# Side-chain edits in a nanobody designed against a DUF2004 protein

The target was a DUF2004 domain-containing protein from Planctomycetota.

Target sequence: MNANLIETARRSILSAGIQSEDYPGIGLFVSHHIDELPADYWMNQTGTAKPSADAILNLLEAMEIDDEEADLDEEGEMVIDFTLPGEATQYLLSVTLDSDGQVSDIDMES

Starting nanobody, numbered sequentially along the chain: QVQLQESGGGLVQAGGSLRLSCAASGNIFSISHMGWYRQAPGKEREFVAAIAPPGTTLYADSVKGRFTISRDNAKNTVYLQMNSLKPEDTAVYYCASGGKRYWGQGTQVTVSS

All structures and binding outcomes described here came from prediction, and none was measured.

## 1. Binder positions 53 and 99

Pro53Met in CDR2, combined with Gly99Tyr in CDR3, was predicted to be severely damaging. Pro53 had rested on the target's Ser110, while Gly99 had grazed the target's Asp105 and Asp107. The variant had no reliable binding pose, so neither edit could be singled out, and the starting design remained the running best.

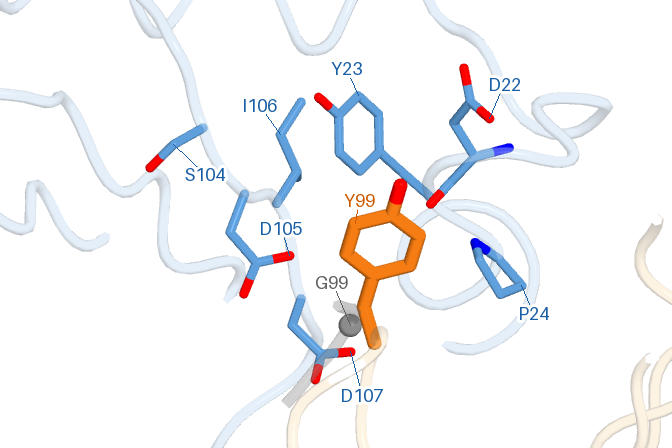
Gly99Tyr near target Asp22, Asp105 and Asp107, with the old side chain gray, the new one orange and target residues blue. Only one of the repeated predictions is pictured each time, with dashes for its possible hydrogen bonds; the discussion ignores those that don't recur across predictions.

## 2. Binder positions 50 and 98

Ala50Leu in CDR2 with Gly98Arg in CDR3 was expected to reduce affinity sharply. Ala50 had lain against the target's Pro24, and Gly98 at the margin of its Asp105 and Asp107. Although arginine complements such acidic residues in charge, no dependable complex emerged, and the pair was discarded.

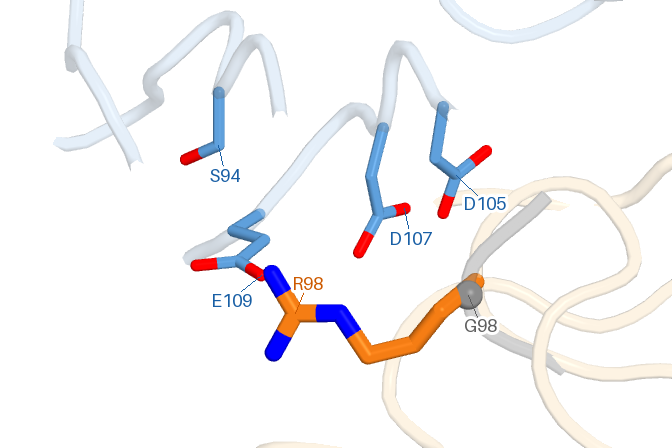
Gly98Arg, laid onto the earlier design's pose, near target Asp105, Asp107 and Glu109.

## 3. Binder positions 52 and 98

Ala52Ile in CDR2 and Gly98Asn were together predicted to diminish binding greatly. Ala52 had contacted the target's hydrophobic Leu28 and Met108, yet the variant could not be placed with confidence. A branched isoleucine may have been too bulky there, or position 98 may have needed glycine. Both edits were dropped.

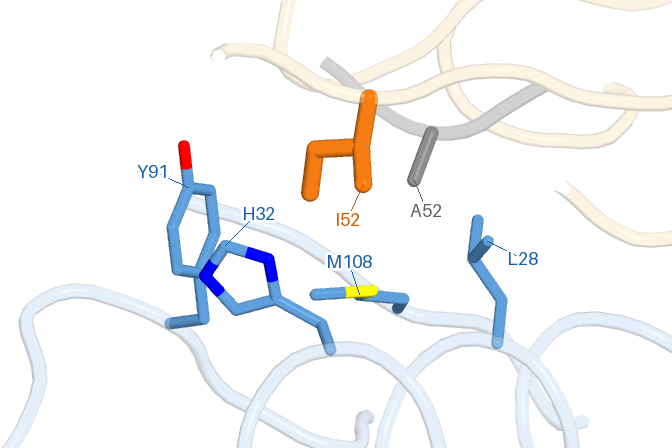
Ala52Ile beside target Leu28 and Met108.

## 4. Binder positions 53 and 56

With Pro53His and Thr56Ile, both in CDR2, the modelled interface deteriorated drastically. Thr56 had contacted the target's helix at Ser31 and His32 and hydrogen-bonded to the latter. Isoleucine lacks threonine's hydroxyl, and histidine lacks proline's backbone constraint, but without a trustworthy pose the cause stayed unresolved. The starting design was retained.

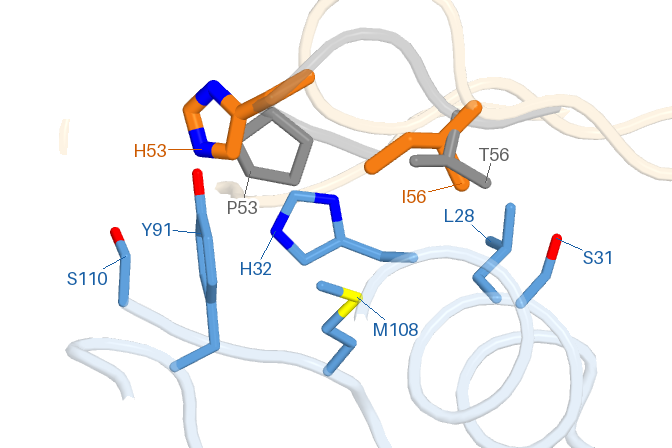
Thr56Ile and Pro53His with target Ser31, His32, Met108 and Ser110.

## 5. Binder position 52

Ala52Gly alone was predicted to boost binding. Removing the methyl group left only slight contact with the target's Leu28 and Met108, but the binder's His33 now reached target Gly25, and its Pro53 gained target Met108 and Glu109. Glycine probably let the neighbouring residues settle closer to the surface. This variant became the running best.

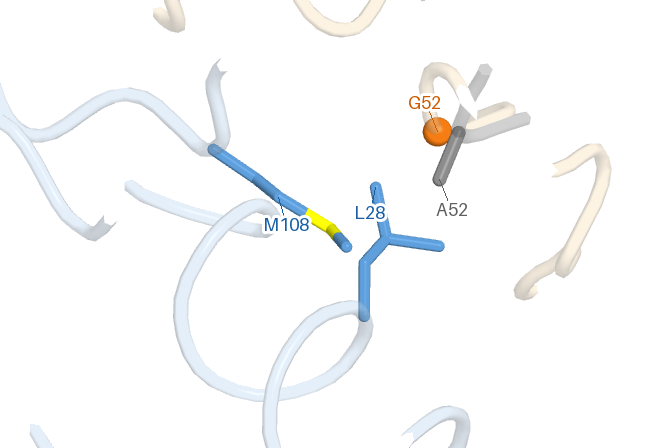
Ala52Gly beside target Leu28 and Met108.

## 6. Binder position 100

Lys100Arg in CDR3 was predicted to be tolerated, with no clear gain. Arginine reproduced lysine's packing and salt bridge with the target's Asp22, and the backbone still hydrogen-bonded to target Asp105. Either long, positive side chain apparently suited this acidic site, and the running best kept lysine.

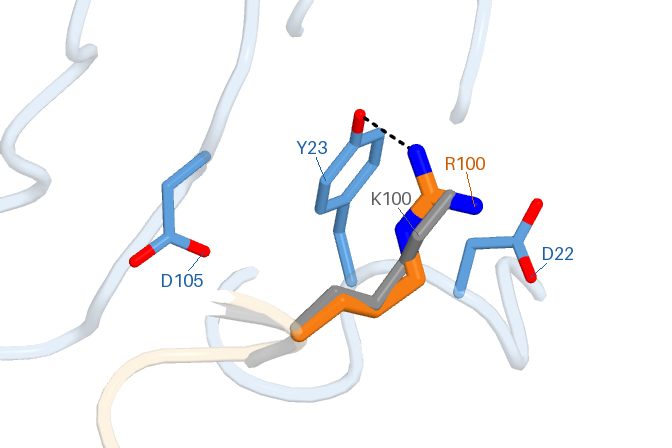
Lys100Arg with target Asp22, Tyr23 and Asp105.

## 7. Binder position 58

The Leu58Tyr variant, edited in CDR2, was predicted to bind far more weakly. Leucine had covered the target's Pro24, Gly27 and Leu28. Tyrosine kept Pro24 and Leu28, lost Gly27 and added a hydrogen bond to the backbone of target Gln19. These contacts hardly explained so large a loss, though the rigid ring may have fitted poorly against the helix. Leucine stayed.

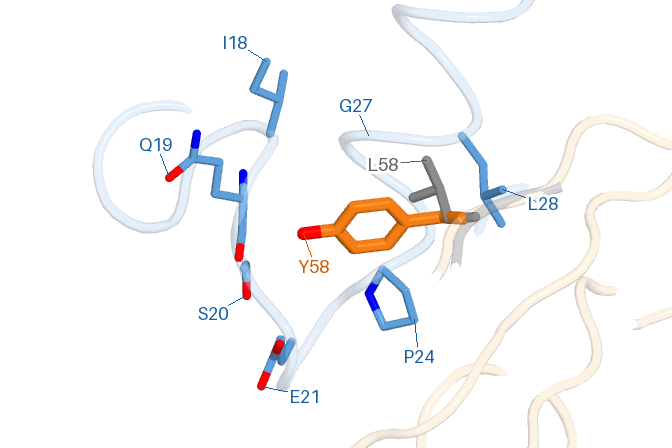
Leu58Tyr with target Gln19, Pro24, Gly27 and Leu28.

## 8. Binder positions 32 and 33

Ser32Asn and His33Glu in CDR1 were jointly predicted to be advantageous. Both old side chains had hydrogen-bonded to the target's Asp107. Asn32 instead lightly touched target Met108 and Glu109. Glu33 preserved the packing on target Leu28 and Asp107 and the bonds to the Met108 backbone, and added one to the backbone of target Gly25, despite bringing a negative charge near Asp107.

Elsewhere, the binder's Ile31 gained packing on target Ser110 and its Lys100 bonded to the backbone of target Asp22, while its Tyr37 lost a bond to the backbone of target Glu21. The new contacts may have outweighed the repulsion, but neither edit was tested alone. Both entered the running best.

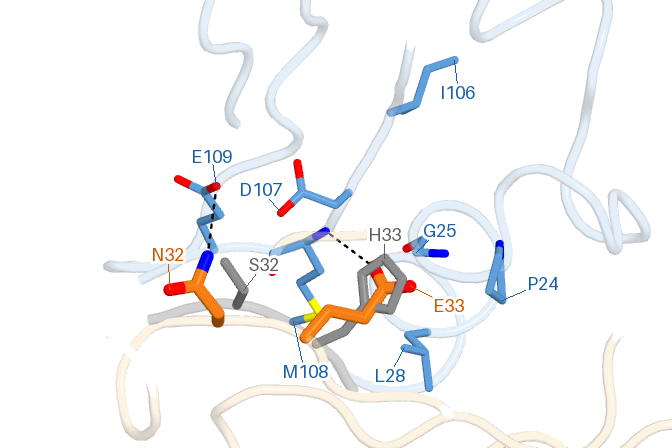
His33Glu and Ser32Asn with target Gly25, Leu28, Asp107, Met108 and Glu109.

## 9. Binder positions 53 and 56

Pro53Lys with Thr56Ser was expected to reduce affinity substantially. Proline had nestled among the target's Tyr91, Met108, Glu109 and Ser110, whereas lysine found no lasting contact. Ser56 still touched target Leu28 and His32, but its hydrogen bond moved from His32 to the Leu28 backbone. The binder's Ile31 also lost target Ser110, and its Leu58 lost target Leu28. Removing the compact proline ring plausibly loosened this region, and the pair was rejected.

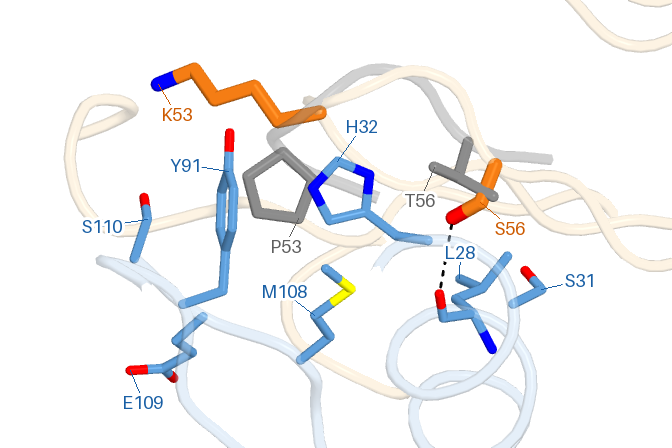
Thr56Ser and Pro53Lys with target Leu28, His32, Tyr91, Met108 and Ser110.

## 10. Binder positions 28 and 31

The modelled interface improved with Ile28Ser and Ile31Val in CDR1. Binder position 28 had no persistent target contact before or after, and Val31 kept isoleucine's packing and backbone hydrogen bond with the target's Ser110. The only addition was packing of the binder's Asn32 on target Glu109, so the contacts explained little of the gain. Both edits were carried forward.

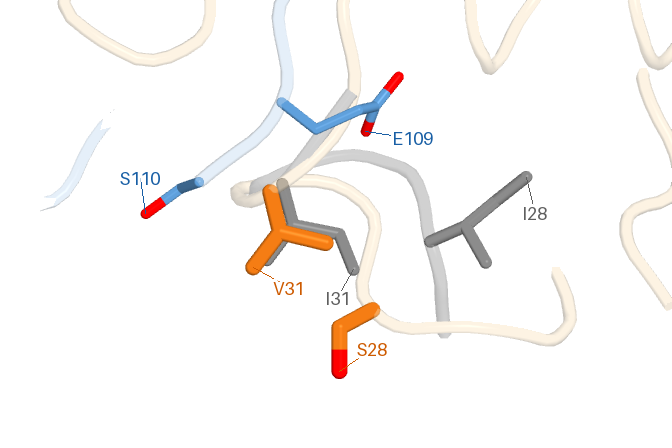
Ile31Val and Ile28Ser, shown with target Glu109 and Ser110.

## 11. Binder position 58

Leu58Met was predicted to leave binding essentially unchanged. The flexible methionine retained the target's Leu28 and also reached its Gln19 and Pro24, while the binder's Thr56 lost its hydrogen bond to target His32. These changes may have cancelled out, and the edit was not adopted.

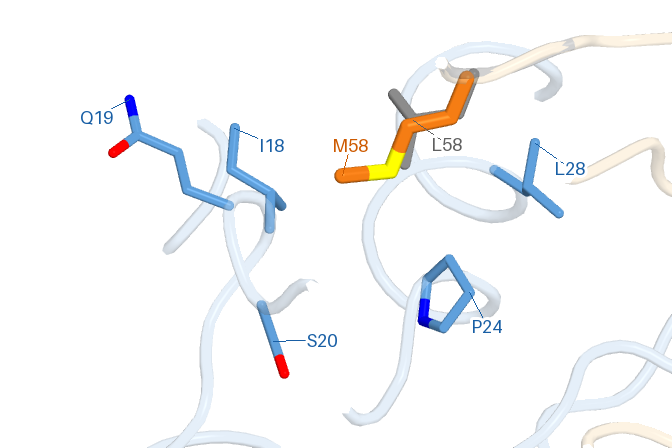
Leu58Met with target Gln19, Pro24 and Leu28.

## 12. Binder positions 51 and 54

Ile51Lys and Pro54Tyr in CDR2 were together predicted to be highly damaging. Ile51 had only brushed the target's Leu28, but Pro54 had fitted against its His32, Tyr91 and Met108. No credible pose remained. Tyrosine may have overfilled that site, or lysine may have disturbed the loop's support. The running best stood.

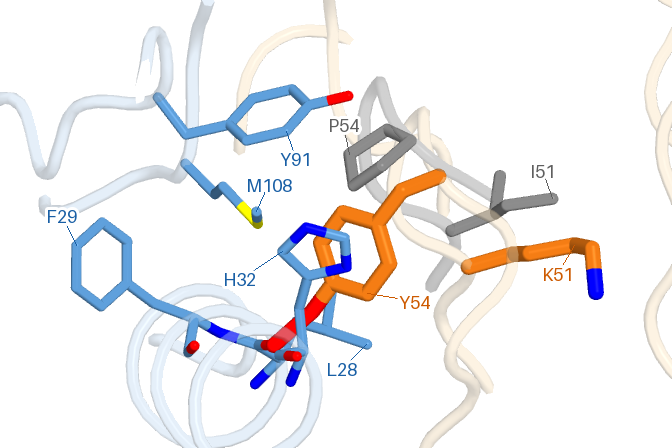
Pro54Tyr and Ile51Lys with target Leu28, His32, Tyr91 and Met108.

## 13. Binder position 31

Val31Asn was expected to have little effect on affinity. Like valine and isoleucine before it, asparagine lay against the target's terminal Ser110 and formed a backbone-to-backbone hydrogen bond with it. Such a bond needs no particular side chain, which probably explained the tolerance. Valine was kept.

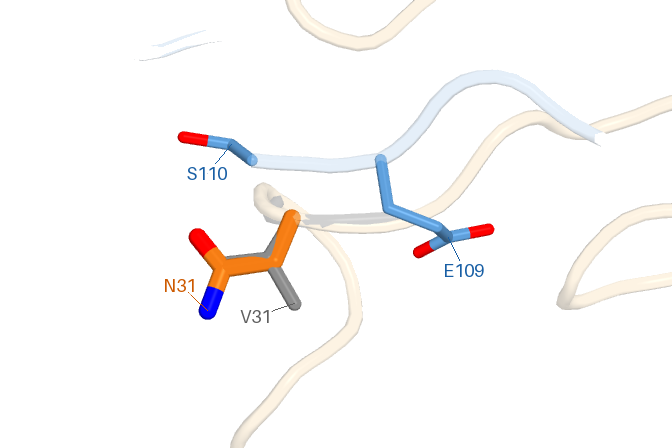
Val31Asn beside target Glu109 and Ser110.

## 14. Binder positions 50 and 101

Ala50Glu, paired with Arg101Lys in CDR3, was predicted to diminish binding markedly. Glu50 placed a charge against the target's nonpolar Pro24 and Leu28. Arg101 had formed salt bridges with target Asp73 and Glu77, but lysine made neither and merely skimmed target Asp105. The binder's Asn32 also lost target Glu109, and its Lys100 no longer packed on Asp105. Either the misplaced charge or the loss of arginine's broad charged group could have been responsible, and neither edit was kept.

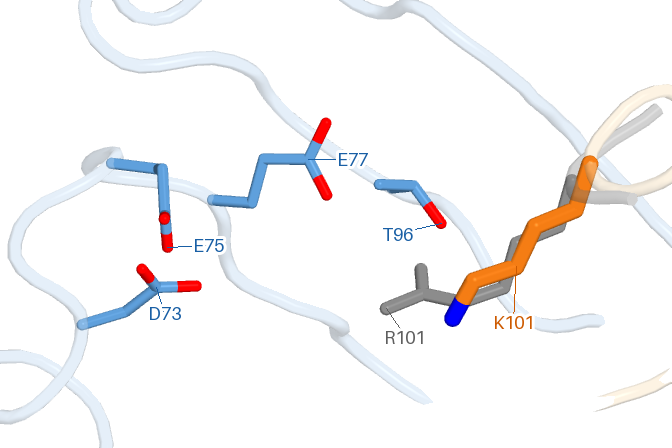
Arg101Lys with target Asp73, Glu75 and Glu77.

## 15. Binder positions 56 and 58

Thr56Gly with Leu58Val was predicted to be tolerated, without improving on the running best. Glycine gave up threonine's contacts with the target's Ser31 and His32, including the hydrogen bond. Valine touched target Pro24 as well as Leu28, and the backbone of the binder's Gly99 gained a bond to target Asp107. The His32 bond thus seemed dispensable in this combination, which was not carried forward.

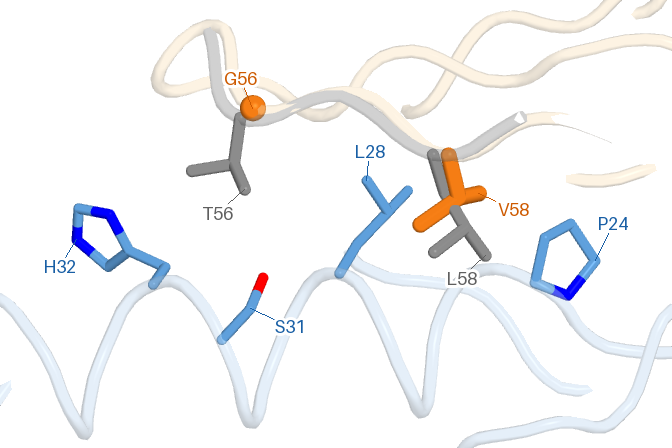
Leu58Val and Thr56Gly with target Pro24, Leu28, Ser31 and His32.

## 16. Binder positions 56 and 57

The variant carrying Thr56Glu and Thr57Tyr in CDR2 was predicted to bind much more weakly. Glu56 hydrogen-bonded to the target's Ser31 instead of His32 and lay near the like-charged target Asp35. Tyr57, like threonine, scarcely reached target Leu28. The binder's Val31 lost its backbone bond to target Ser110, and its Pro53 lost target Glu109 and Ser110, despite new packing elsewhere on target Tyr23, His32 and Tyr91. Repulsion may have shifted the binder, although a role for Tyr57 could not be excluded. The pair was dropped.

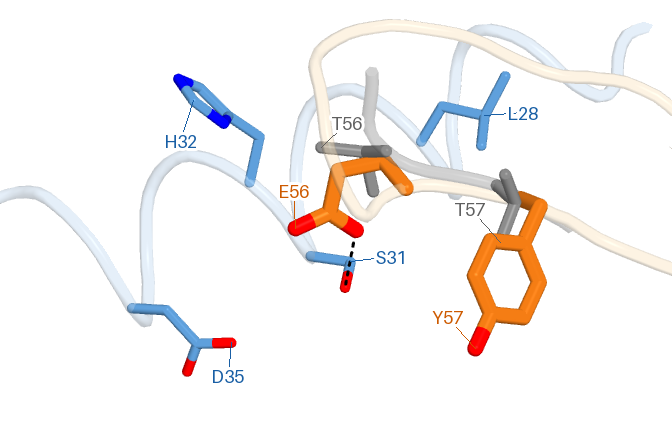
Thr56Glu and Thr57Tyr with target Leu28, Ser31, His32 and Asp35.

## What the predictions favored for this target

The best design came from trial 10 and carried Ile28Ser, Ile31Val, Ser32Asn, His33Glu and Ala52Gly. Its interface was modelled with confidence, and it was predicted to bind far more tightly than the starting nanobody.

Final sequence: QVQLQESGGGLVQAGGSLRLSCAASGNSFSVNEMGWYRQAPGKEREFVAAIGPPGTTLYADSVKGRFTISRDNAKNTVYLQMNSLKPEDTAVYYCASGGKRYWGQGTQVTVSS

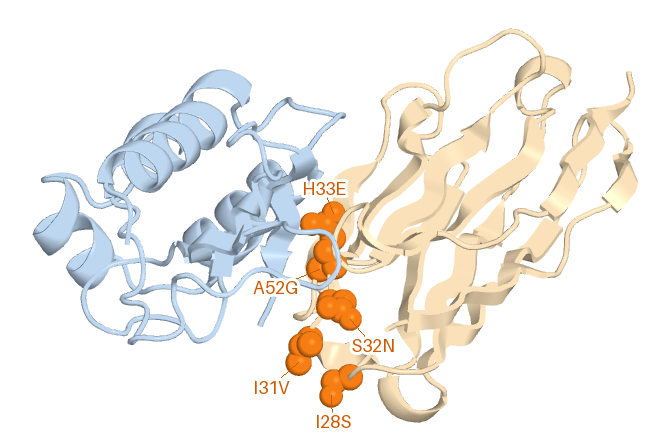
The final complex, with the target pale blue, the binder pale orange and side chains that differ from the start as orange spheres.

The predictions favored a compact CDR2, with glycine at 52 and prolines at 53 and 54 against the target's His32, Tyr91 and Met108. The target's Pro24 and Leu28 were covered by the binder's Phe47, Ala50 and Leu58, with methionine also accepted at 58, as was valine alongside Gly56. Otherwise, Thr56 supplied a small polar partner for target His32.

In CDR1, the favored arrangement bonded the backbone at positions 31 and 33 to the target's Ser110 and Met108. Position 31 accepted varied side chains, and Asn32 with Glu33 was preferred to serine with histidine. In CDR3, lysine or arginine at 100 suited target Asp22, while Arg101 paired with target Asp73 and Glu77.

The clearest edit to avoid was tyrosine at 58. With less certainty, because they were tested only in pairs, the predictions also disfavored replacing either proline, enlarging positions 50, 52, 98 or 99, placing glutamate at 56 and exchanging Arg101 for lysine.